A binder for this leucine-rich repeat-containing N-terminal plant-type domain-containing protein from Arabis nemorensis faced a mixed chemical problem. The site is made largely of loops around a short strand, with aliphatic and aromatic side chains lying among charged and polar groups. Covering such a surface buries nonpolar atoms, but also takes water away from groups that then need another partner.

Target sequence: MELVGSVFTMYKTIDVSRNKLEGDIPESIGSLKELIVLNMSNNAFTGRIPQSLANLTNLQSLDLSQNRLSGEIPPQLGKLTFIERMNFSYNRLEGPIPQGT

Starting binder, 70 residues: MEKRYKFNAFLLDPENNGSTIYVEEDVEITEEEFKERYGSKIPEDIKKGKLDLLLDKDGDFYLVWLKEIN

All structures and outcomes described here were computed, and none was confirmed by experiment.

The starting minibinder met the target mainly through its four strands. Its F10 and W65 lay against target L21, its L12 and L63 against target I14, and its K67 formed a salt bridge with target E22.

The first change, S40D, put a carboxylate on a binder loop that had no lasting contact with the target. The prediction was a better binder, and it became the running best. D40 made no steady contact either, and binder D52 lost its hydrogen bond to target S28, so the contacts did not explain the gain.

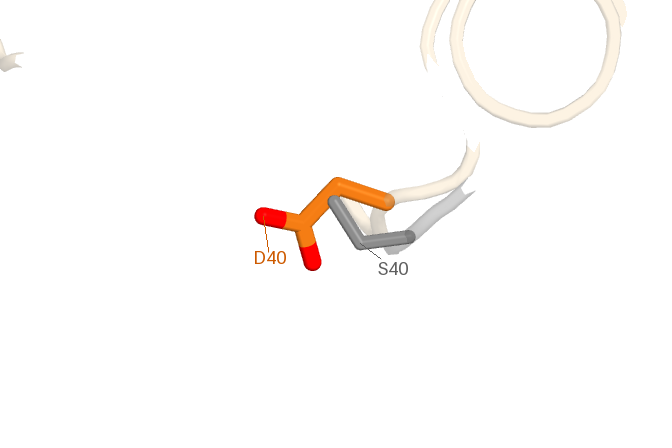
S40D, with the old side chain gray and the new one orange; target residues, blue in close-ups, are too distant to appear here. Dashes in these pictures mark polar contacts in a single prediction; a bond that most other predictions lack is treated as absent in the text.

In I21R/Y22Q/F61L, binder I21 had been off the interface, Y22 had packed against and hydrogen-bonded to target N19, and F61 had touched target F8 and Y11. With these changes, the binder was predicted to bind more tightly, and all three were kept. Q22 retained the hydrogen bond, L61 still met target Y11, and binder D52 regained target S28. Neither aromatic ring seemed essential, though no single change could be credited.

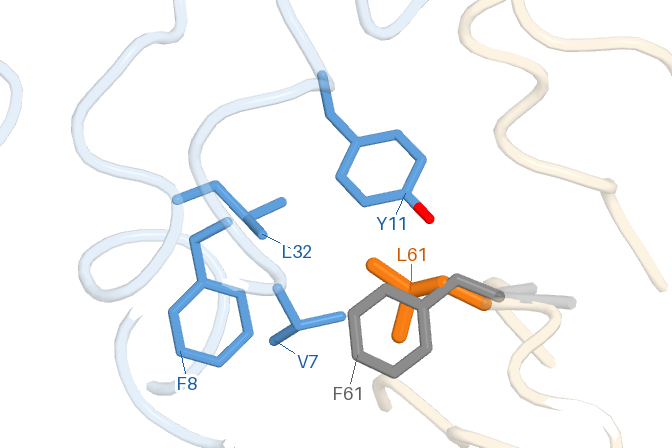
F61L beside target V7, F8, Y11 and L32.

K48R/L51H/L63F altered three contact positions. Binder K48 had made a backbone hydrogen bond with target G23 and a salt bridge with target D24, L51 had rested on target P26 and F45, and L63 on target I14. Predicted binding strength was far lower than for the running best, and no reliable pose emerged. A polar imidazole on a nonpolar patch, or crowding by the phenyl ring, could have been responsible.

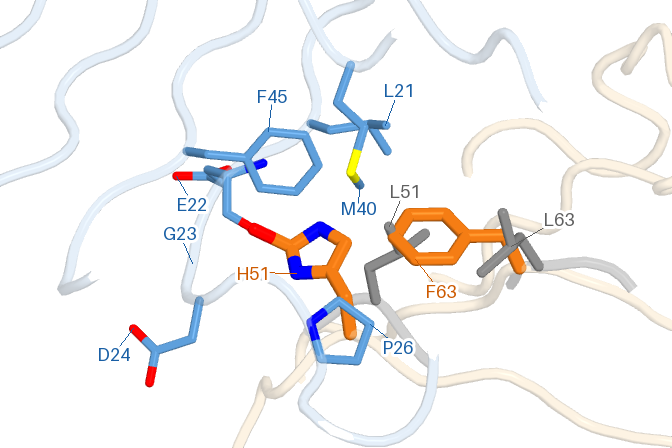
L51H and L63F, with target residues including L21, P26, M40 and F45.

S19K/K48R/D56N/L61P combined the same arginine with changes at binder S19, which grazed target T13, at D56, which had no steady partner, and at L61, on target Y11. It was modelled as a worse binder. R48 kept the lysine's interactions and added a hydrogen bond to target T46, while P61 touched target F8 and Y11. However, binder G18 lost its backbone bond to target T13, and binder L12 and D52 also lost contacts. Proline lacks an amide hydrogen and may have distorted its strand.

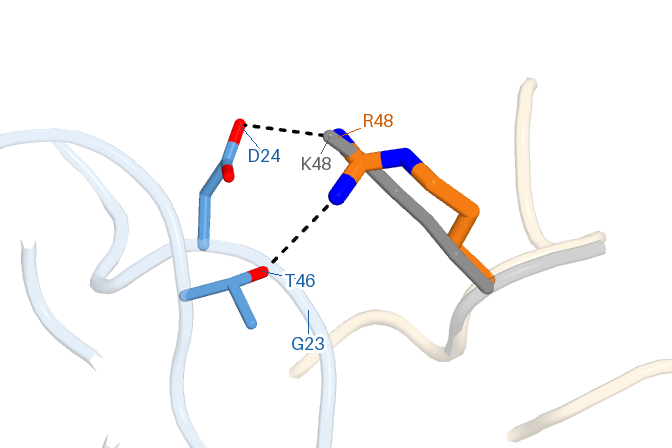
K48R near target G23, D24 and T46.

T20S/I42S/L61P joined that proline to changes at binder T20, which hydrogen-bonded to the backbone of target D15, and I42, a loop residue off the interface. The binder was expected to hold far less tightly. S20 preserved the bond, but binder L53 left target L32. I suspect the proline, or the loss of a hydrophobic residue supporting the loop, though neither was isolated.

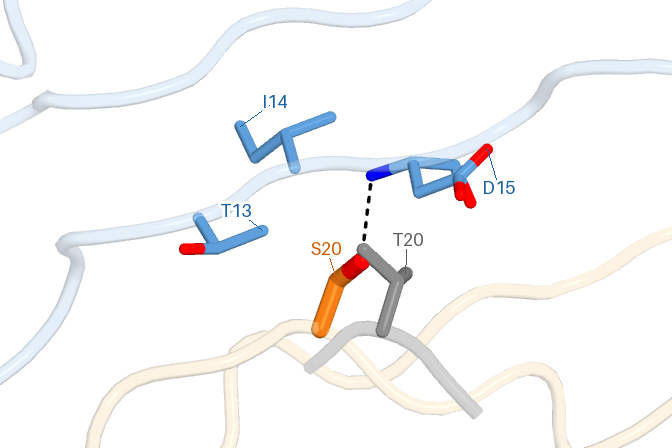
T20S alongside target T13, I14 and D15.

L51W enlarged the binder leucine lying on target P26 and F45. Computed binding strength fell far below that of the running best. The tryptophan kept both partners and reached target L21 and the backbone of target E22, but the pose shifted, separating binder N8, G18 and Q22 from target L21, T13 and N19, respectively. The indole was probably too large to fit without displacing the sheet.

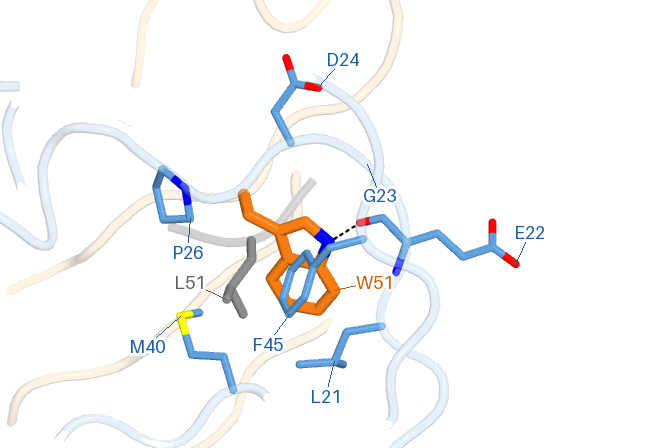
L51W among target L21, E22, P26 and F45.

In F7L/L53E/L55I/L61Q, binder L53 had covered target S28 and L32, and L61 target Y11, while F7 and L55 had no regular partners. The prediction was a worse binder. E53 lay against target L3 and F8 instead, and Q61 hydrogen-bonded to target Y11, while binder L12 and P14 lost target I14 and M10. The new polar bond may not have repaid the lost nonpolar packing.

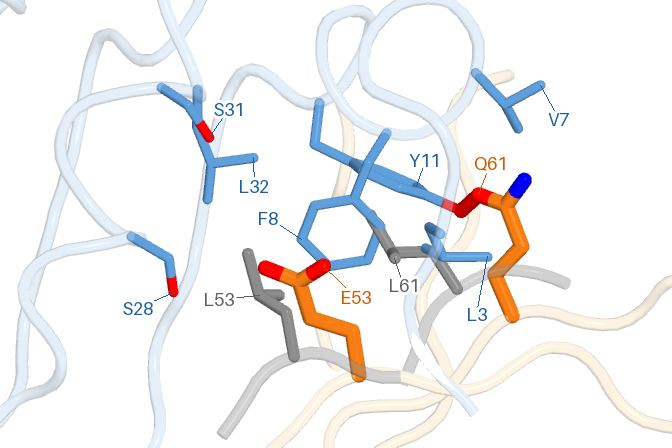
L53E and L61Q with target L3, F8, Y11, S28 and L32.

R37K/L55Y/D56N/E68R changed four binder residues that made no consistent contact with the target. The binder was predicted to bind more tightly, and all four were carried forward. The replacements also stayed clear of the target. Removing two carboxylates made the binder more positive, which might have mattered, but the contacts offered no explanation.

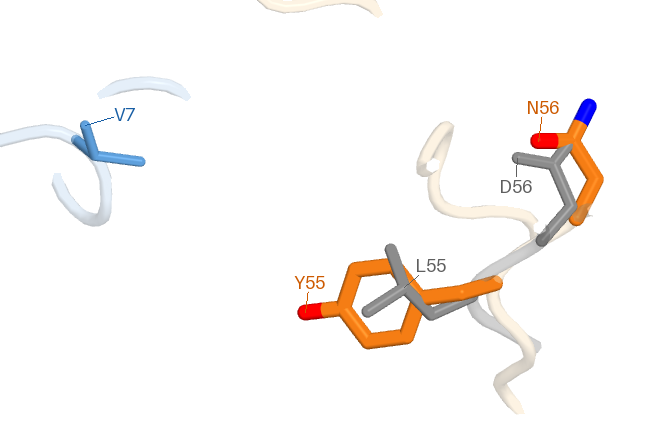
L55Y and D56N, with target V7.

S19K/K48R/G49D/L53I repeated the changes beside target T13 and D24, and also replaced binder G49, which brushed target E22 and G23, and L53, on target S28 and L32. Predicted affinity was far lower than for the running best, with no dependable placement of the binder. S19K and K48R had been compatible with a defined pose before, so suspicion fell on losing glycine's backbone freedom or adding a β-branch at position 53.

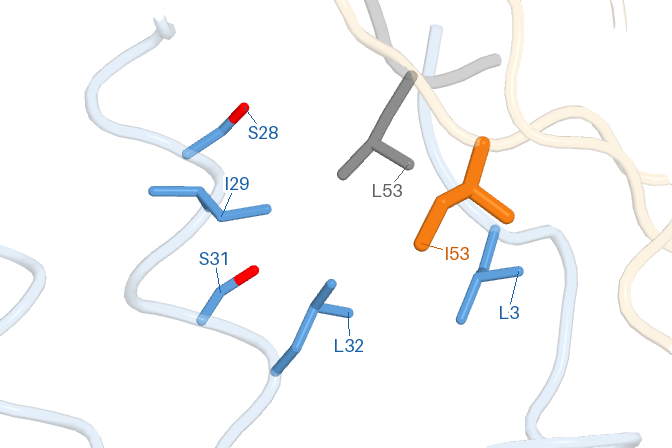
L53I near target S28, I29, S31 and L32.

V27T/I46V/L66V made one binder side chain more polar and shortened two others, none in steady contact with the target. This was computed to be a far worse binder. The new residues remained off the interface, yet the pose moved, and binder N8, K48 and L63 lost contacts with target L21, G23 and I14. Altered packing within the binder was a possible cause.

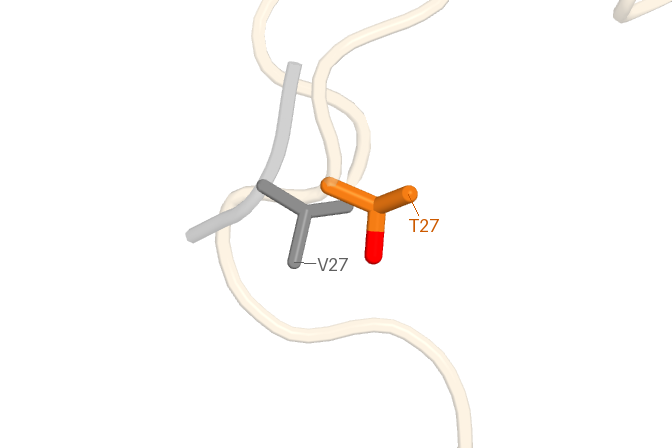
V27T, with the old binder laid onto the new pose and no target residue near enough to draw.

In P14E/K48S/K50R/L51Q, binder P14 had lain against target M10 and Y11, K48 had held target G23 and D24, K50 had skimmed target E22, and L51 had covered target P26 and F45. The variant was expected to bind far less tightly and had no trustworthy pose. Making two nonpolar contacts polar while removing a salt bridge plausibly took away too much.

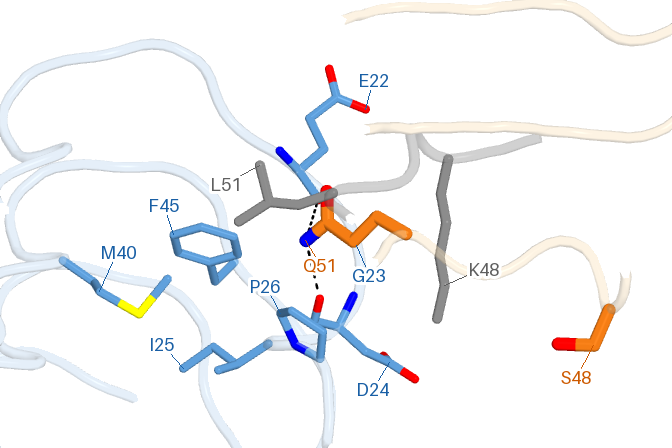
L51Q and K48S with target G23, D24, P26 and F45.

E24D/L66V trimmed one carbon from each of two binder strand residues outside the interface. Modelled binding strength was lower than for the running best. Neither new residue engaged the target, leaving the loss unexplained. Both variants carrying L66V had now fared worse, though it was never changed alone.

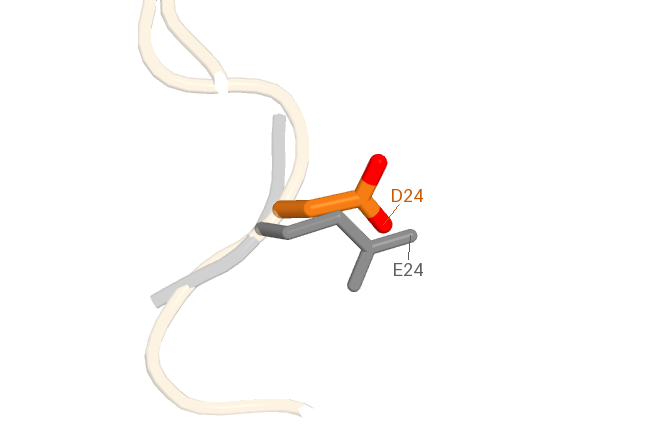
E24D, with no target residue close enough to show.

F10N/D13R/P14L replaced binder F10, which spanned target V16, N19 and L21, along with the uninvolved D13 and the proline against target M10 and Y11. The prediction was a far worse binder, without a credible pose. Asparagine could hardly cover the surface that the phenyl ring had, although losing proline's rigidity may also have contributed.

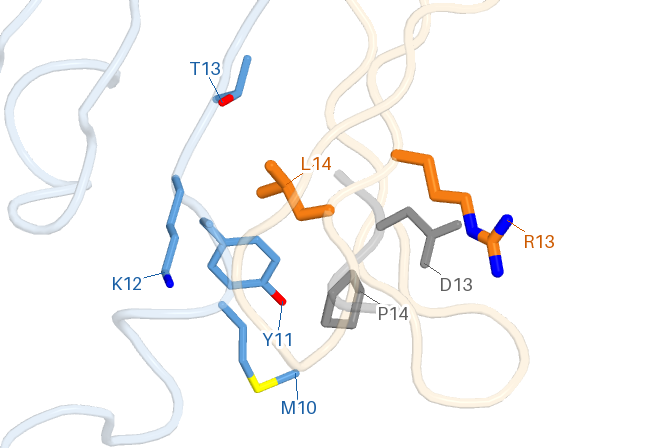
P14L and D13R laid onto the earlier design's pose, beside target M10, Y11, K12 and T13.

T20V exchanged a hydroxyl for a methyl on the binder threonine that touched target I14 and hydrogen-bonded to the backbone of target D15. The binder was predicted to bind far less tightly. Valine kept the packing but lost the hydrogen bond, and binder K48 lost its backbone bond to target G23. Since the two side chains are nearly the same shape, the hydroxyl was probably what mattered.

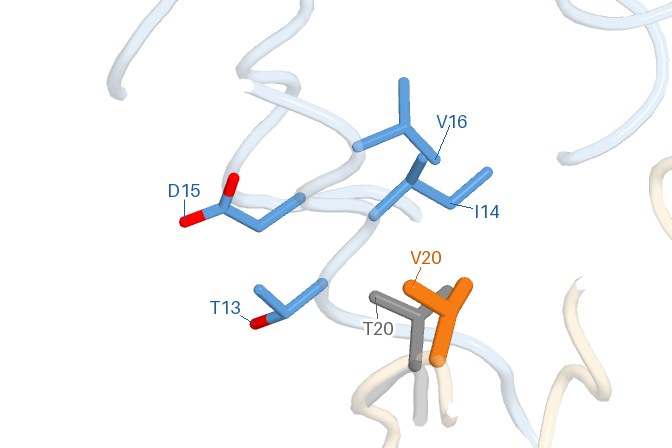
T20V against target T13, I14, D15 and V16.

In N16D/L53Q/L61G, binder N16 had no steady partner, whereas L53 had met target S28 and L32, and L61 target Y11. Expected affinity was far below that of the running best, and the binder could not be placed with confidence. Removing both leucines again likely cost nonpolar packing, and glycine may have loosened the strand.

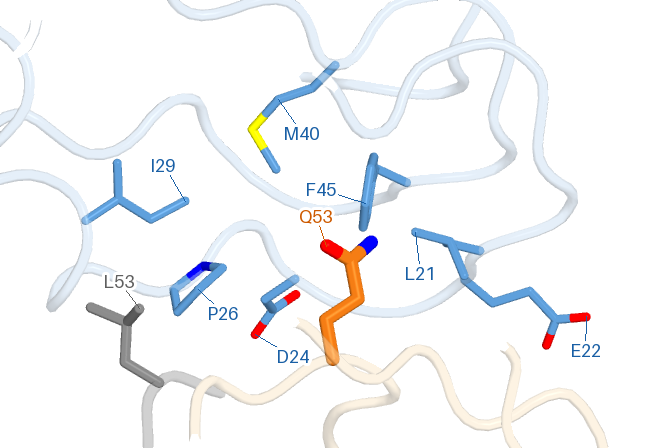
L53Q laid onto the earlier design's pose, with target residues including P26, I29, M40 and F45.

Y62I replaced a binder aromatic residue that lay between two interface leucines in sequence but had no stable target contact itself. It was modelled as a worse binder. Isoleucine made no such contact either. Side chains alternate faces along a strand, so the tyrosine may have supported the sheet from behind.

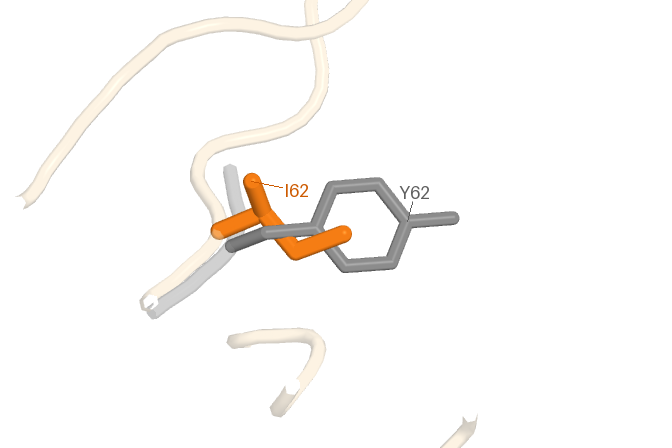
Y62I, with no target residue within drawing distance.

T20S, now alone, removed the methyl from the binder threonine beside target I14 and D15. The binder was predicted to bind about as tightly, and the running best kept threonine. Serine gave up the packing on target I14 but retained the bond to target D15 and made a backbone bond with target T13. This supported the hydroxyl's importance, and suggested that T20S/I42S/L61P had suffered mainly from its other changes.

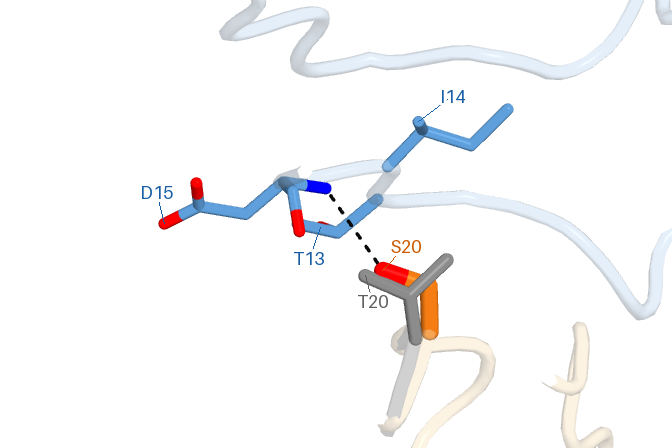
T20S next to target T13, I14 and D15.

F7Y/I46V added a hydroxyl to one binder residue and shortened another, neither in lasting contact with the target. Computed binding strength was higher than for the running best, and both changes were kept. Neither new side chain engaged the target, so the cause was unclear. I46V by itself now seemed an unlikely explanation for the drop with V27T/I46V/L66V.

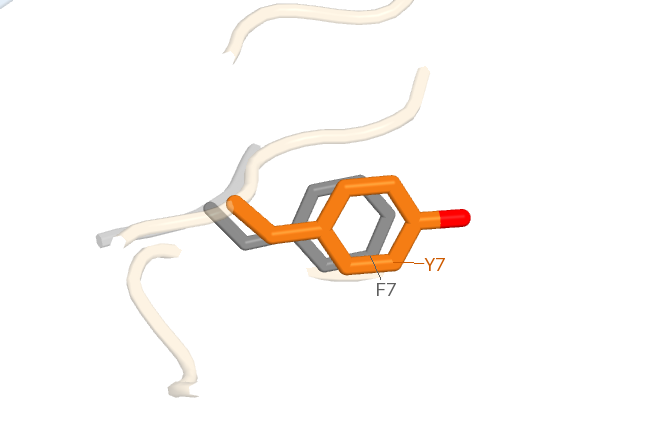
F7Y, with no target residue near enough to appear.

F10Y/D26L added a hydroxyl to the binder ring lying on target V16 and L21, and replaced an aspartate outside the interface. The prediction was a far worse binder. Y10 kept only target L21, the pose shifted, and binder G18 and T20 lost backbone bonds to target K12 and T13, although some new contacts formed nearby. The hydroxyl may have suited this nonpolar patch poorly, but D26L could not be excluded.

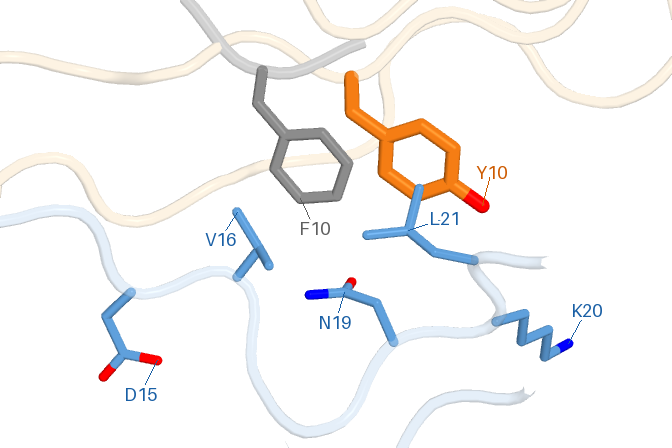
F10Y among target D15, V16, N19, K20 and L21.

The best design overall was the F7Y/I46V variant, which also carried S40D, I21R/Y22Q/F61L and R37K/L55Y/D56N/E68R. It was predicted to bind far better than the starting design, with a confidently modelled interface.

Final sequence: MEKRYKYNAFLLDPENNGSTRQVEEDVEITEEEFKEKYGDKIPEDVKKGKLDLLYNKDGDLYLVWLKRIN

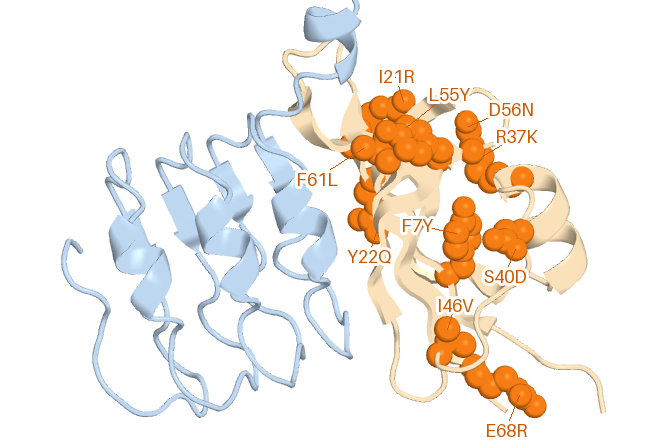
The final complex, with the target pale blue, the binder pale orange and the side chains that differ from the start as orange spheres.

For this target, the predictions favored a binder strand paired with the target backbone, binder G18 and T20 meeting target K12 and T13, and a small hydroxyl-bearing residue at position 20 to reach the backbone of target D15. Around it they favored nonpolar side chains of fitting size: binder F10 on target V16 and L21, L51 on target P26 and F45, L53 on target S28 and L32, and L12, L61 and L63 over target Y11 and I14. Binder K48 held the backbone of target G23, while W65 and K67, which were never varied, engaged target E22.

The clearest things to avoid were valine at binder position 20, tryptophan at 51 and, less severely, isoleucine at 62. Polar replacements at 10, 51 and 53, and proline or glycine at 61, were also disfavored, though only ever seen alongside other changes. Most retained changes lay outside the interface, so the predictions favored preserving the central contacts while adjusting the scaffold around them.